Engineer: The starting design is a 74-residue minibinder: MSALEKLEALEKELREEKEKVGKKQQKKYENALHYVDFIKERVEGEEGISEADLEFYAMQVYEVLQKLKAARNQ

Its target is a bacterial putative pre-16S rRNA nuclease: MNILGIDYGKKRIGLAWVDTDLGVVLPFGQFQTSDFRLQIGELVEKEKVDKIVIGLPIGLDGKENENTKSVQVFVEELKEQIDLPIEFVDERFSSRQADAMGGTVSRDEKSAMVILSSYLEQSKQSK

This is the structural model for those sequences.
């Protein structure tokens, strides 16, 4: 299964990609948000994306804010263009993990990688 | 050795390893090679990428290659 991870920003979007059978999360570029709206349909088809996972920026206190609402609006716009499952990931820990990755790839790509890694980790929960 | 030379060596090894596996497994190697093409497009882009960024991408390709080779032992 091919999953595209998205770190939405008002101005820029970071992308990450994973083949779930390999489990290696890869940085997959960054875009201006306006350009991404034009390119997402072709990208999904070209890369044979099966699912989209998007970070949901909730405040550390667990309350929704204007950034949360912006992401939700963006997702509704995506649904008008694509017919894929779209799932949210809670971003409360993502920035710390992104800073810890090292390297010089864009922060937006690192954030998308953390979002996608968090999604994969949540799917493995067992006690 | 430059990051580009490392990436190109990894691409060559991906192509060689792909020929050693059955067609179902070849798709995973093809996905990895497609990712290499994505990186090369960034290298050839108008602004290019830094040597450090290219090194980071090459390290990710190396990790994918190692996982593909390990999966073959199953």
């Amino acid at each position: 299964m091919n999953i595209l991870g998205i770190d939405y920003g008002k101005k820029r979007i970071g992308l990450a990609w994973v083949d779930t059978d390999l489990g290696v999360v890869l940085p997959f570029g960054q875009f201006q948000t306006s350009d991404f709206r034009l390119q997402i349909g072709e990208l999904v088809e070209k890369e044979k994306v099966d699912k989209i996972v998007i970070g949901l920026p909730i405040g550390l206190d667990g309350k929704e804010n204007e950034n949360t609402k912006s992401v939700q609006v963006f997702v509704e716009e995506l649904k008008e263009q694509i017919d894929l499952p779209i799932e949210f990931v809670d971003e409360r820990f993502s920035s710390r993990q992104a800073d810890a990755m090292g390297g010089t790839v864009s922060r937006d790509e690192k954030s998308a990688m953390v979002i996608l890694s968090s999604y994969l980790e949540q799917s493995k929960q067992s006690k | 050795m430059s990051a580009l030379e490392k990436l190109e060596a990894l691409e060559k090894e991906l192509r060689e390893e792909k020929e050693k596996v059955g067609k179902k497994q070849q798709k995973k190697y093809e996905n990895a090679l497609h990712y290499v093409d994505f990186i090369k497009e960034r290298v050839e882009g108008e602004e290019g990428i830094s040597e450090a960024d290219l090194e980071f991408y090459a390290m990710q390709v190396y990790e994918v290659l190692q996982k593909l080779k390990a999966a073959r032992n199953q």

How does the binder sit?

Analyst: Helices 2 and 3 lie across the target's L22 to F28 stretch, a largely hydrophobic loop and strand. Binder Y35 and F38 meet the strand, while E63, V64, K67 and L68 cover the loop. Binder H34 reaches target E47, R42 and Y57 reach target E109, and the early part of helix 3 rests on target T104 and V105. All structures and outcomes here are computed predictions, plausible but unconfirmed by measurement.

Engineer: What does R42→Y + K67→P do?

Analyst: The variant ranks worse than the start. No reliable pose emerges, so any reason is an inference. Tyrosine cannot keep R42's salt bridge to target E109, and proline may distort helix 3 where K67 touches target V24.

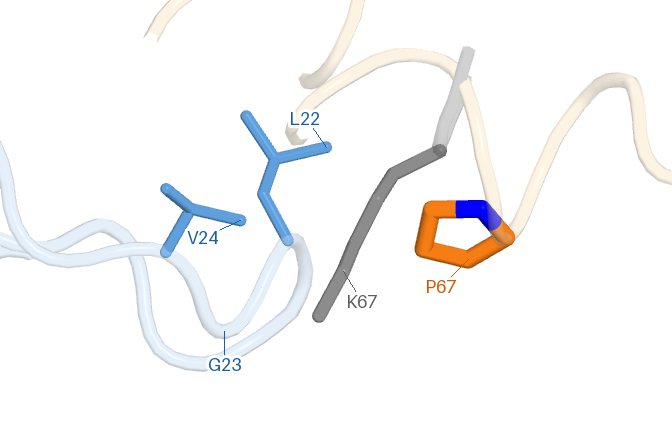
K67→P near target L22, G23 and V24, with the old side chain gray, the new one orange and target residues blue. Dashes in these pictures mark polar contacts in a single prediction; a bond that most other predictions lack is treated as absent in the text.

Engineer: And Y57→R + Q60→L, both in helix 3?

Analyst: Predicted affinity is far higher, making this the best design so far. R57 still lies against target P27, and replaces tyrosine's hydrogen bond to E109 with a salt bridge. Where Q60 only grazes the target, L60 settles onto L26 and P27. Binder D53 loses hydrogen bonds to target T104 and V105, but charge pairing and hydrophobic burial plausibly outweigh that. Both substitutions carry forward, their shares unresolved.

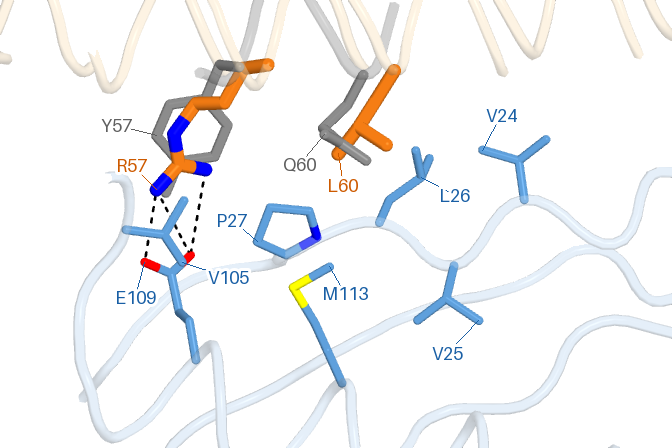
Y57→R + Q60→L with target L26, P27, V105 and E109.

Engineer: From there, what about R42→F + R57→H?

Analyst: The calculation strongly disfavors it. Both arginines pair with target E109, whereas F42 finds no lasting contact and H57 merely brushes target P27 and V105. Binder Y35 also loses its hydrogen bond to the target backbone. Leaving the glutamate without positive partners is a likely cost.

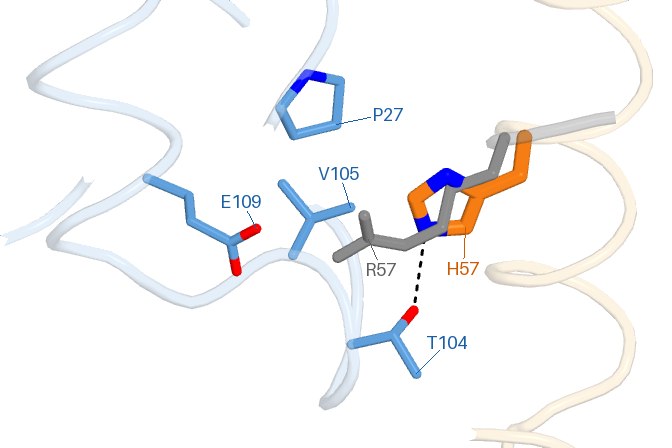
R57→H with target P27, T104, V105 and E109.

Engineer: How does F38→Y + R57→Q fare?

Analyst: It is inferior by the score. Y38 stays on target F28 and adds a hydrogen bond to the backbone of G29. But neutral Q57 gives up the salt bridge to target E109 and hardly reaches P27, which probably outweighs any gain from the hydroxyl.

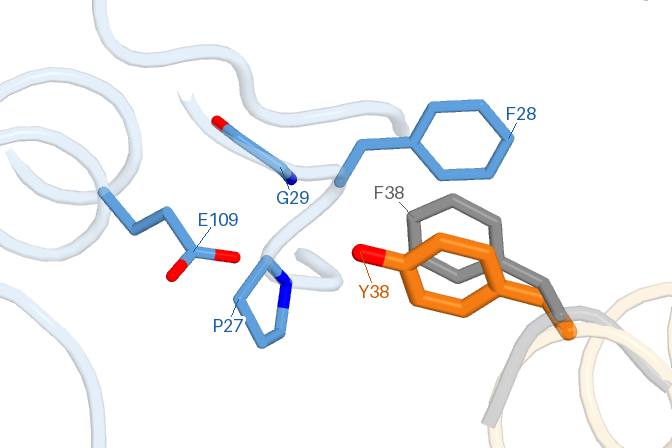
F38→Y with target P27, F28, G29 and E109.

Engineer: What comes of K28→W + D53→G?

Analyst: This pair is expected to reduce affinity greatly. In helix 2, K28 forms salt bridges with target D19 and D21 in the best design so far; tryptophan touches and hydrogen-bonds D21 but has no charge. G53 largely lets go of target T104 and V105, and glycine may loosen helix 3. Binder R42 also loses target E109, and new contacts from R57 and K67 apparently fail to compensate.

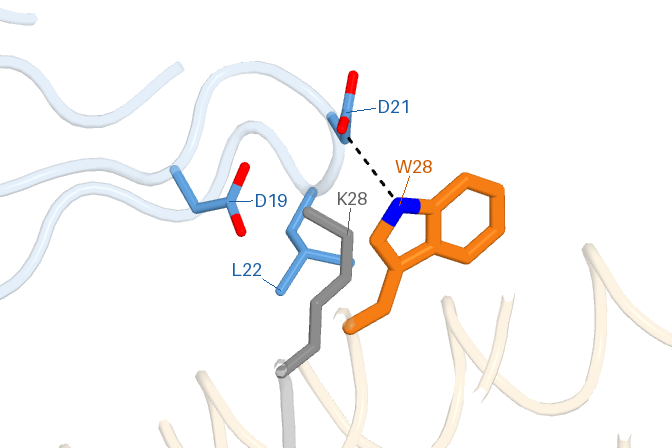
K28→W with target D19, D21 and L22.

Engineer: And K28→R + K67→L?

Analyst: It ranks far worse, with no dependable placement on the target. Arginine keeps the charge that faces target D19 and D21, and leucine might seem to suit target L22, where K67 rests. The contacts don't explain this result.

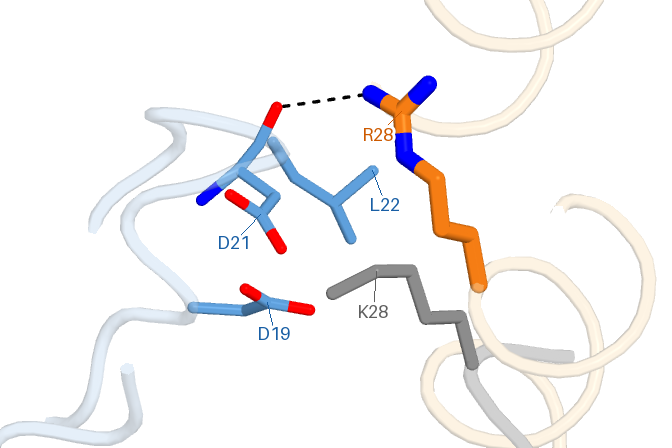
K28→R with target D19, D21 and L22.

Engineer: What about E63→I + L68→W in helix 3?

Analyst: Predicted affinity is much lower, and the pose is uncertain. Beforehand, E63 leans on target V24 and L68 on target L22. Tryptophan may be too bulky beside that loop, though its effect can't be separated from isoleucine's.

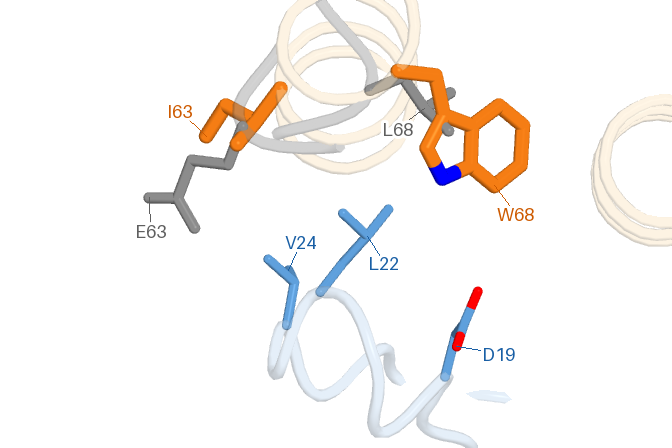
E63→I + L68→W with target D19, L22 and V24.

Engineer: What does Y35→V do alone?

Analyst: It is heavily disfavored by the calculation. From helix 2, Y35 spreads over target L26 and F28 and hydrogen-bonds the backbone of P27; with valine, no convincing pose remains. Valine is short, lacks a hydroxyl and suits helices poorly, any of which could matter.

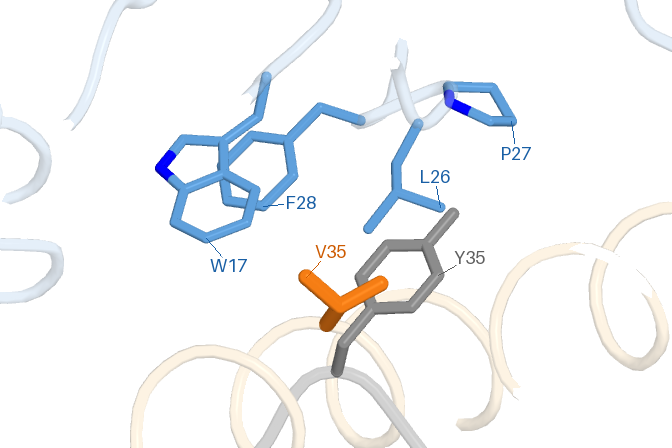
Y35→V with target W17, L26, P27 and F28.

Engineer: And next door, H34→R?

Analyst: That substitution is expected to enhance affinity, and it joins the best design so far. Histidine touches and hydrogen-bonds target E47. Arginine makes a salt bridge there and a hydrogen bond to the backbone of target K46, so its length and charge seem to suit this helix. Binder N31 also comes to rest on target W17.

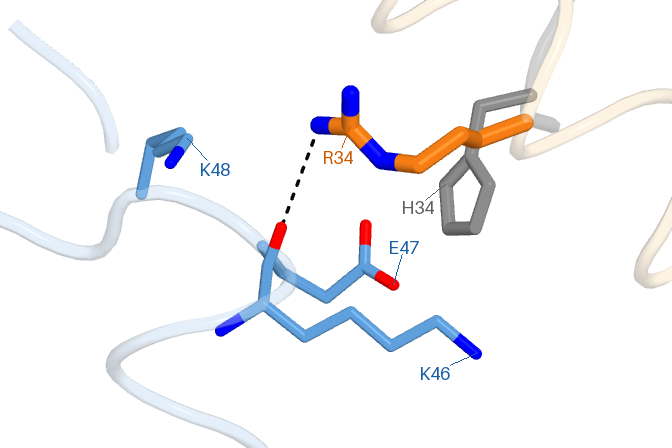
H34→R with target K46, E47 and K48.

Engineer: How does R57→I + L68→E compare with that?

Analyst: It is far inferior by the score, and the binder sits differently. I57 lies on target V24, away from arginine's partners P27 and E109. E68 has no persistent contact, where leucine meets target L22. Removing a paired charge while putting another beside a hydrophobic residue plausibly undermines the earlier arrangement.

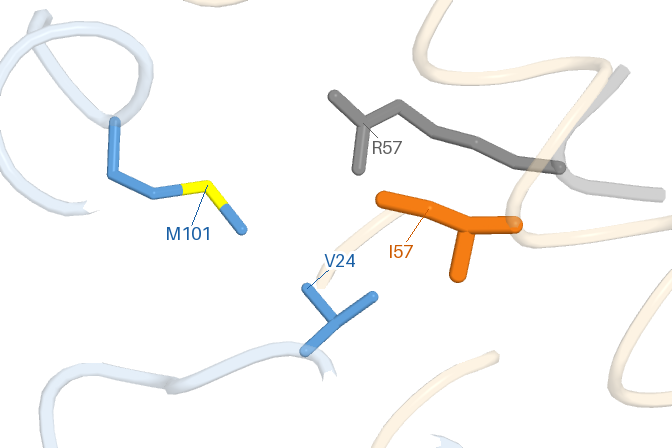
R57→I with target V24 and M101, the old binder laid onto the new pose.

Engineer: What happens with Y35→Q + V64→I?

Analyst: Predicted affinity is sharply lower. Q35 still touches target L26 and F28 but loses the hydrogen bond to P27's backbone. I64 keeps target V24 and adds L26, and binder L60 and K67 also reach V24. Together with the valine result, this suggests that extra packing nearby cannot replace Y35, although I64 may contribute to the drop.

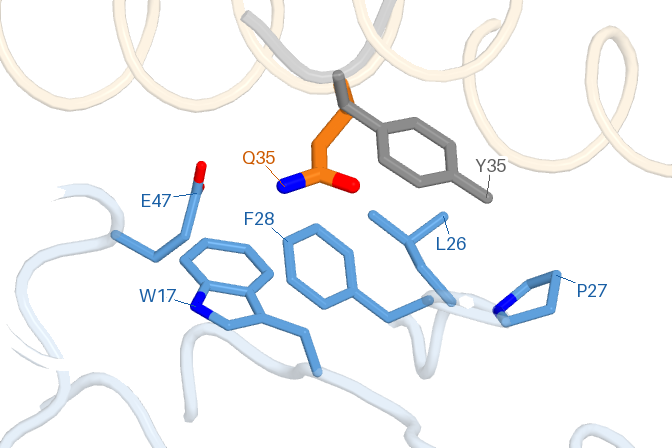
Y35→Q with target W17, L26, P27, F28 and E47.

Engineer: And E63→D?

Analyst: The ranking is essentially unchanged, so E63 stays. The shorter acid still rests on target V24, which binder K67 now touches too. Glutamate's extra length appears to matter little.

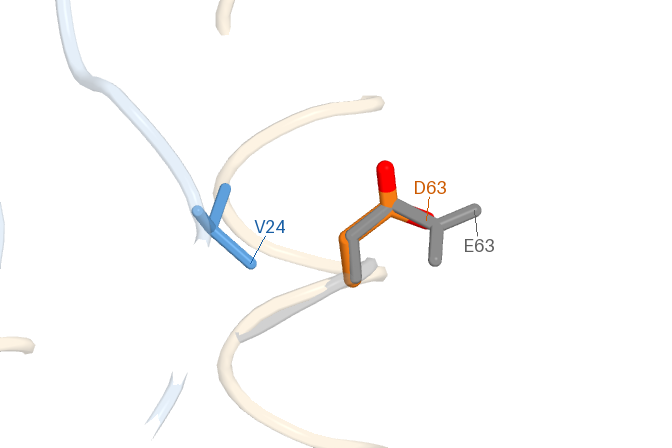
E63→D with target V24.

Engineer: What about F56→Y + A71→L, both in helix 3?

Analyst: The calculation favors this variant, which becomes the best design so far. A71 has no stable contact, whereas the longer leucine reaches target L22 alongside binder K67 and L68. Y56 keeps target V105 but loses phenylalanine's contacts with T104 and M113, and binder D53 leaves V105. Fuller hydrophobic cover of L22 is a plausible reason, but neither substitution appears alone.

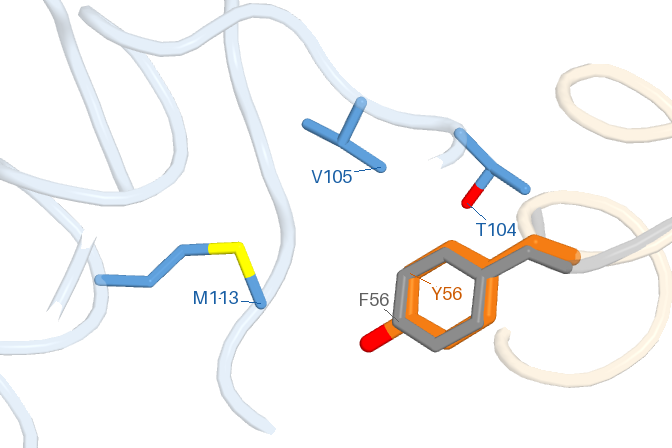
F56→Y with target T104, V105 and M113.

Engineer: How does L14→A + F38→H come out?

Analyst: Predicted affinity is about level, and neither is kept. Position 14, in helix 1, has no regular target contact with either side chain. H38 lies on target F28 as phenylalanine does, and binder R34 gains packing against target K46. Another flat ring seems acceptable at 38.

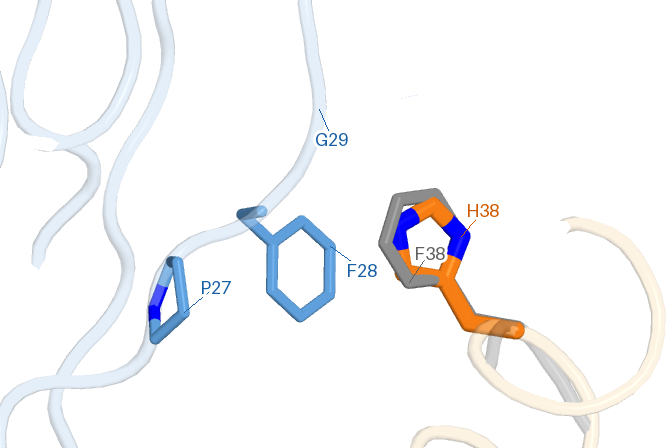
F38→H with target P27, F28 and G29.

Engineer: And R34→N + K67→Y?

Analyst: This variant ranks much worse and has no trustworthy pose. Short, neutral asparagine cannot reproduce R34's salt bridge to target E47, and tyrosine may fit poorly where K67 meets target L22. Either or both could be responsible.

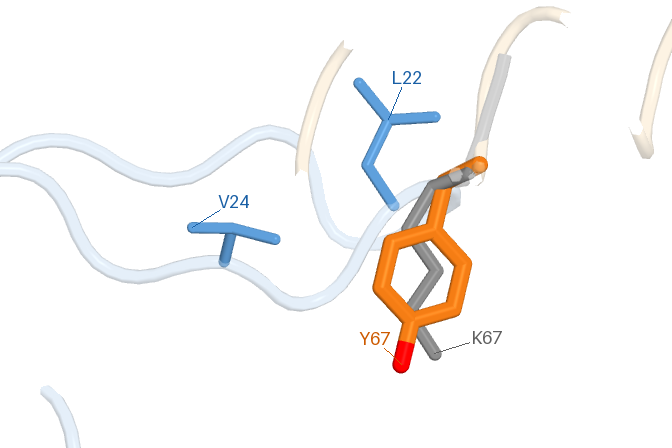
K67→Y with target L22 and V24.

Engineer: What does E63→Q do?

Analyst: The calculation shows no real preference, so E63 remains. Glutamine keeps the contact with target V24, while binder D53 gains a backbone hydrogen bond to target T104. Position 63 apparently needs no negative charge, which makes sense opposite a valine.

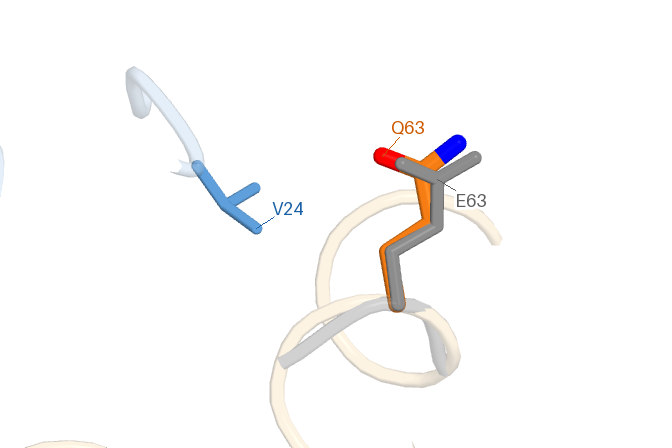
E63→Q with target V24.

Engineer: Which design is best overall?

Analyst: The one carrying H34→R + F56→Y + Y57→R + Q60→L + A71→L. It ranks far better than the start, and its interface is predicted with confidence. Its sequence is: MSALEKLEALEKELREEKEKVGKKQQKKYENALRYVDFIKERVEGEEGISEADLEYRAMLVYEVLQKLKALRNQ

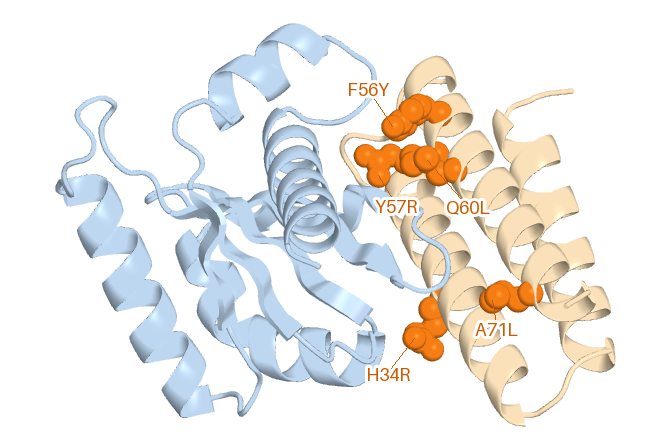
The final complex, target pale blue and binder pale orange, with side chains that differ from the start as orange spheres.

Engineer: So what does this target want from a binder?

Analyst: The predictions favor a hydrophobic center bordered by positive charges. On the target's L26 to F28 strand, they favor tyrosine at binder position 35 for packing and a backbone hydrogen bond, leucine at 60 and a ring at 38. Over the target loop, binder V64 covers V24, while K67, L68 and L71 gather around L22. At the border, they favor long, basic side chains facing acids: binder K28 at target D19 and D21, R34 at target E47, and R42 and R57 at target E109. Binder position 63 accepts glutamate, aspartate or glutamine.

They disfavor replacing Y35 with a smaller side chain, removing those positive charges, changing K67, or putting tryptophan or glutamate at 68. Variants with proline or glycine substituted into helix 3 also rank worse. The evidence is most direct at positions 34, 35 and 63, where single substitutions isolate the effect; the rest is inferred from paired substitutions and modelled contacts.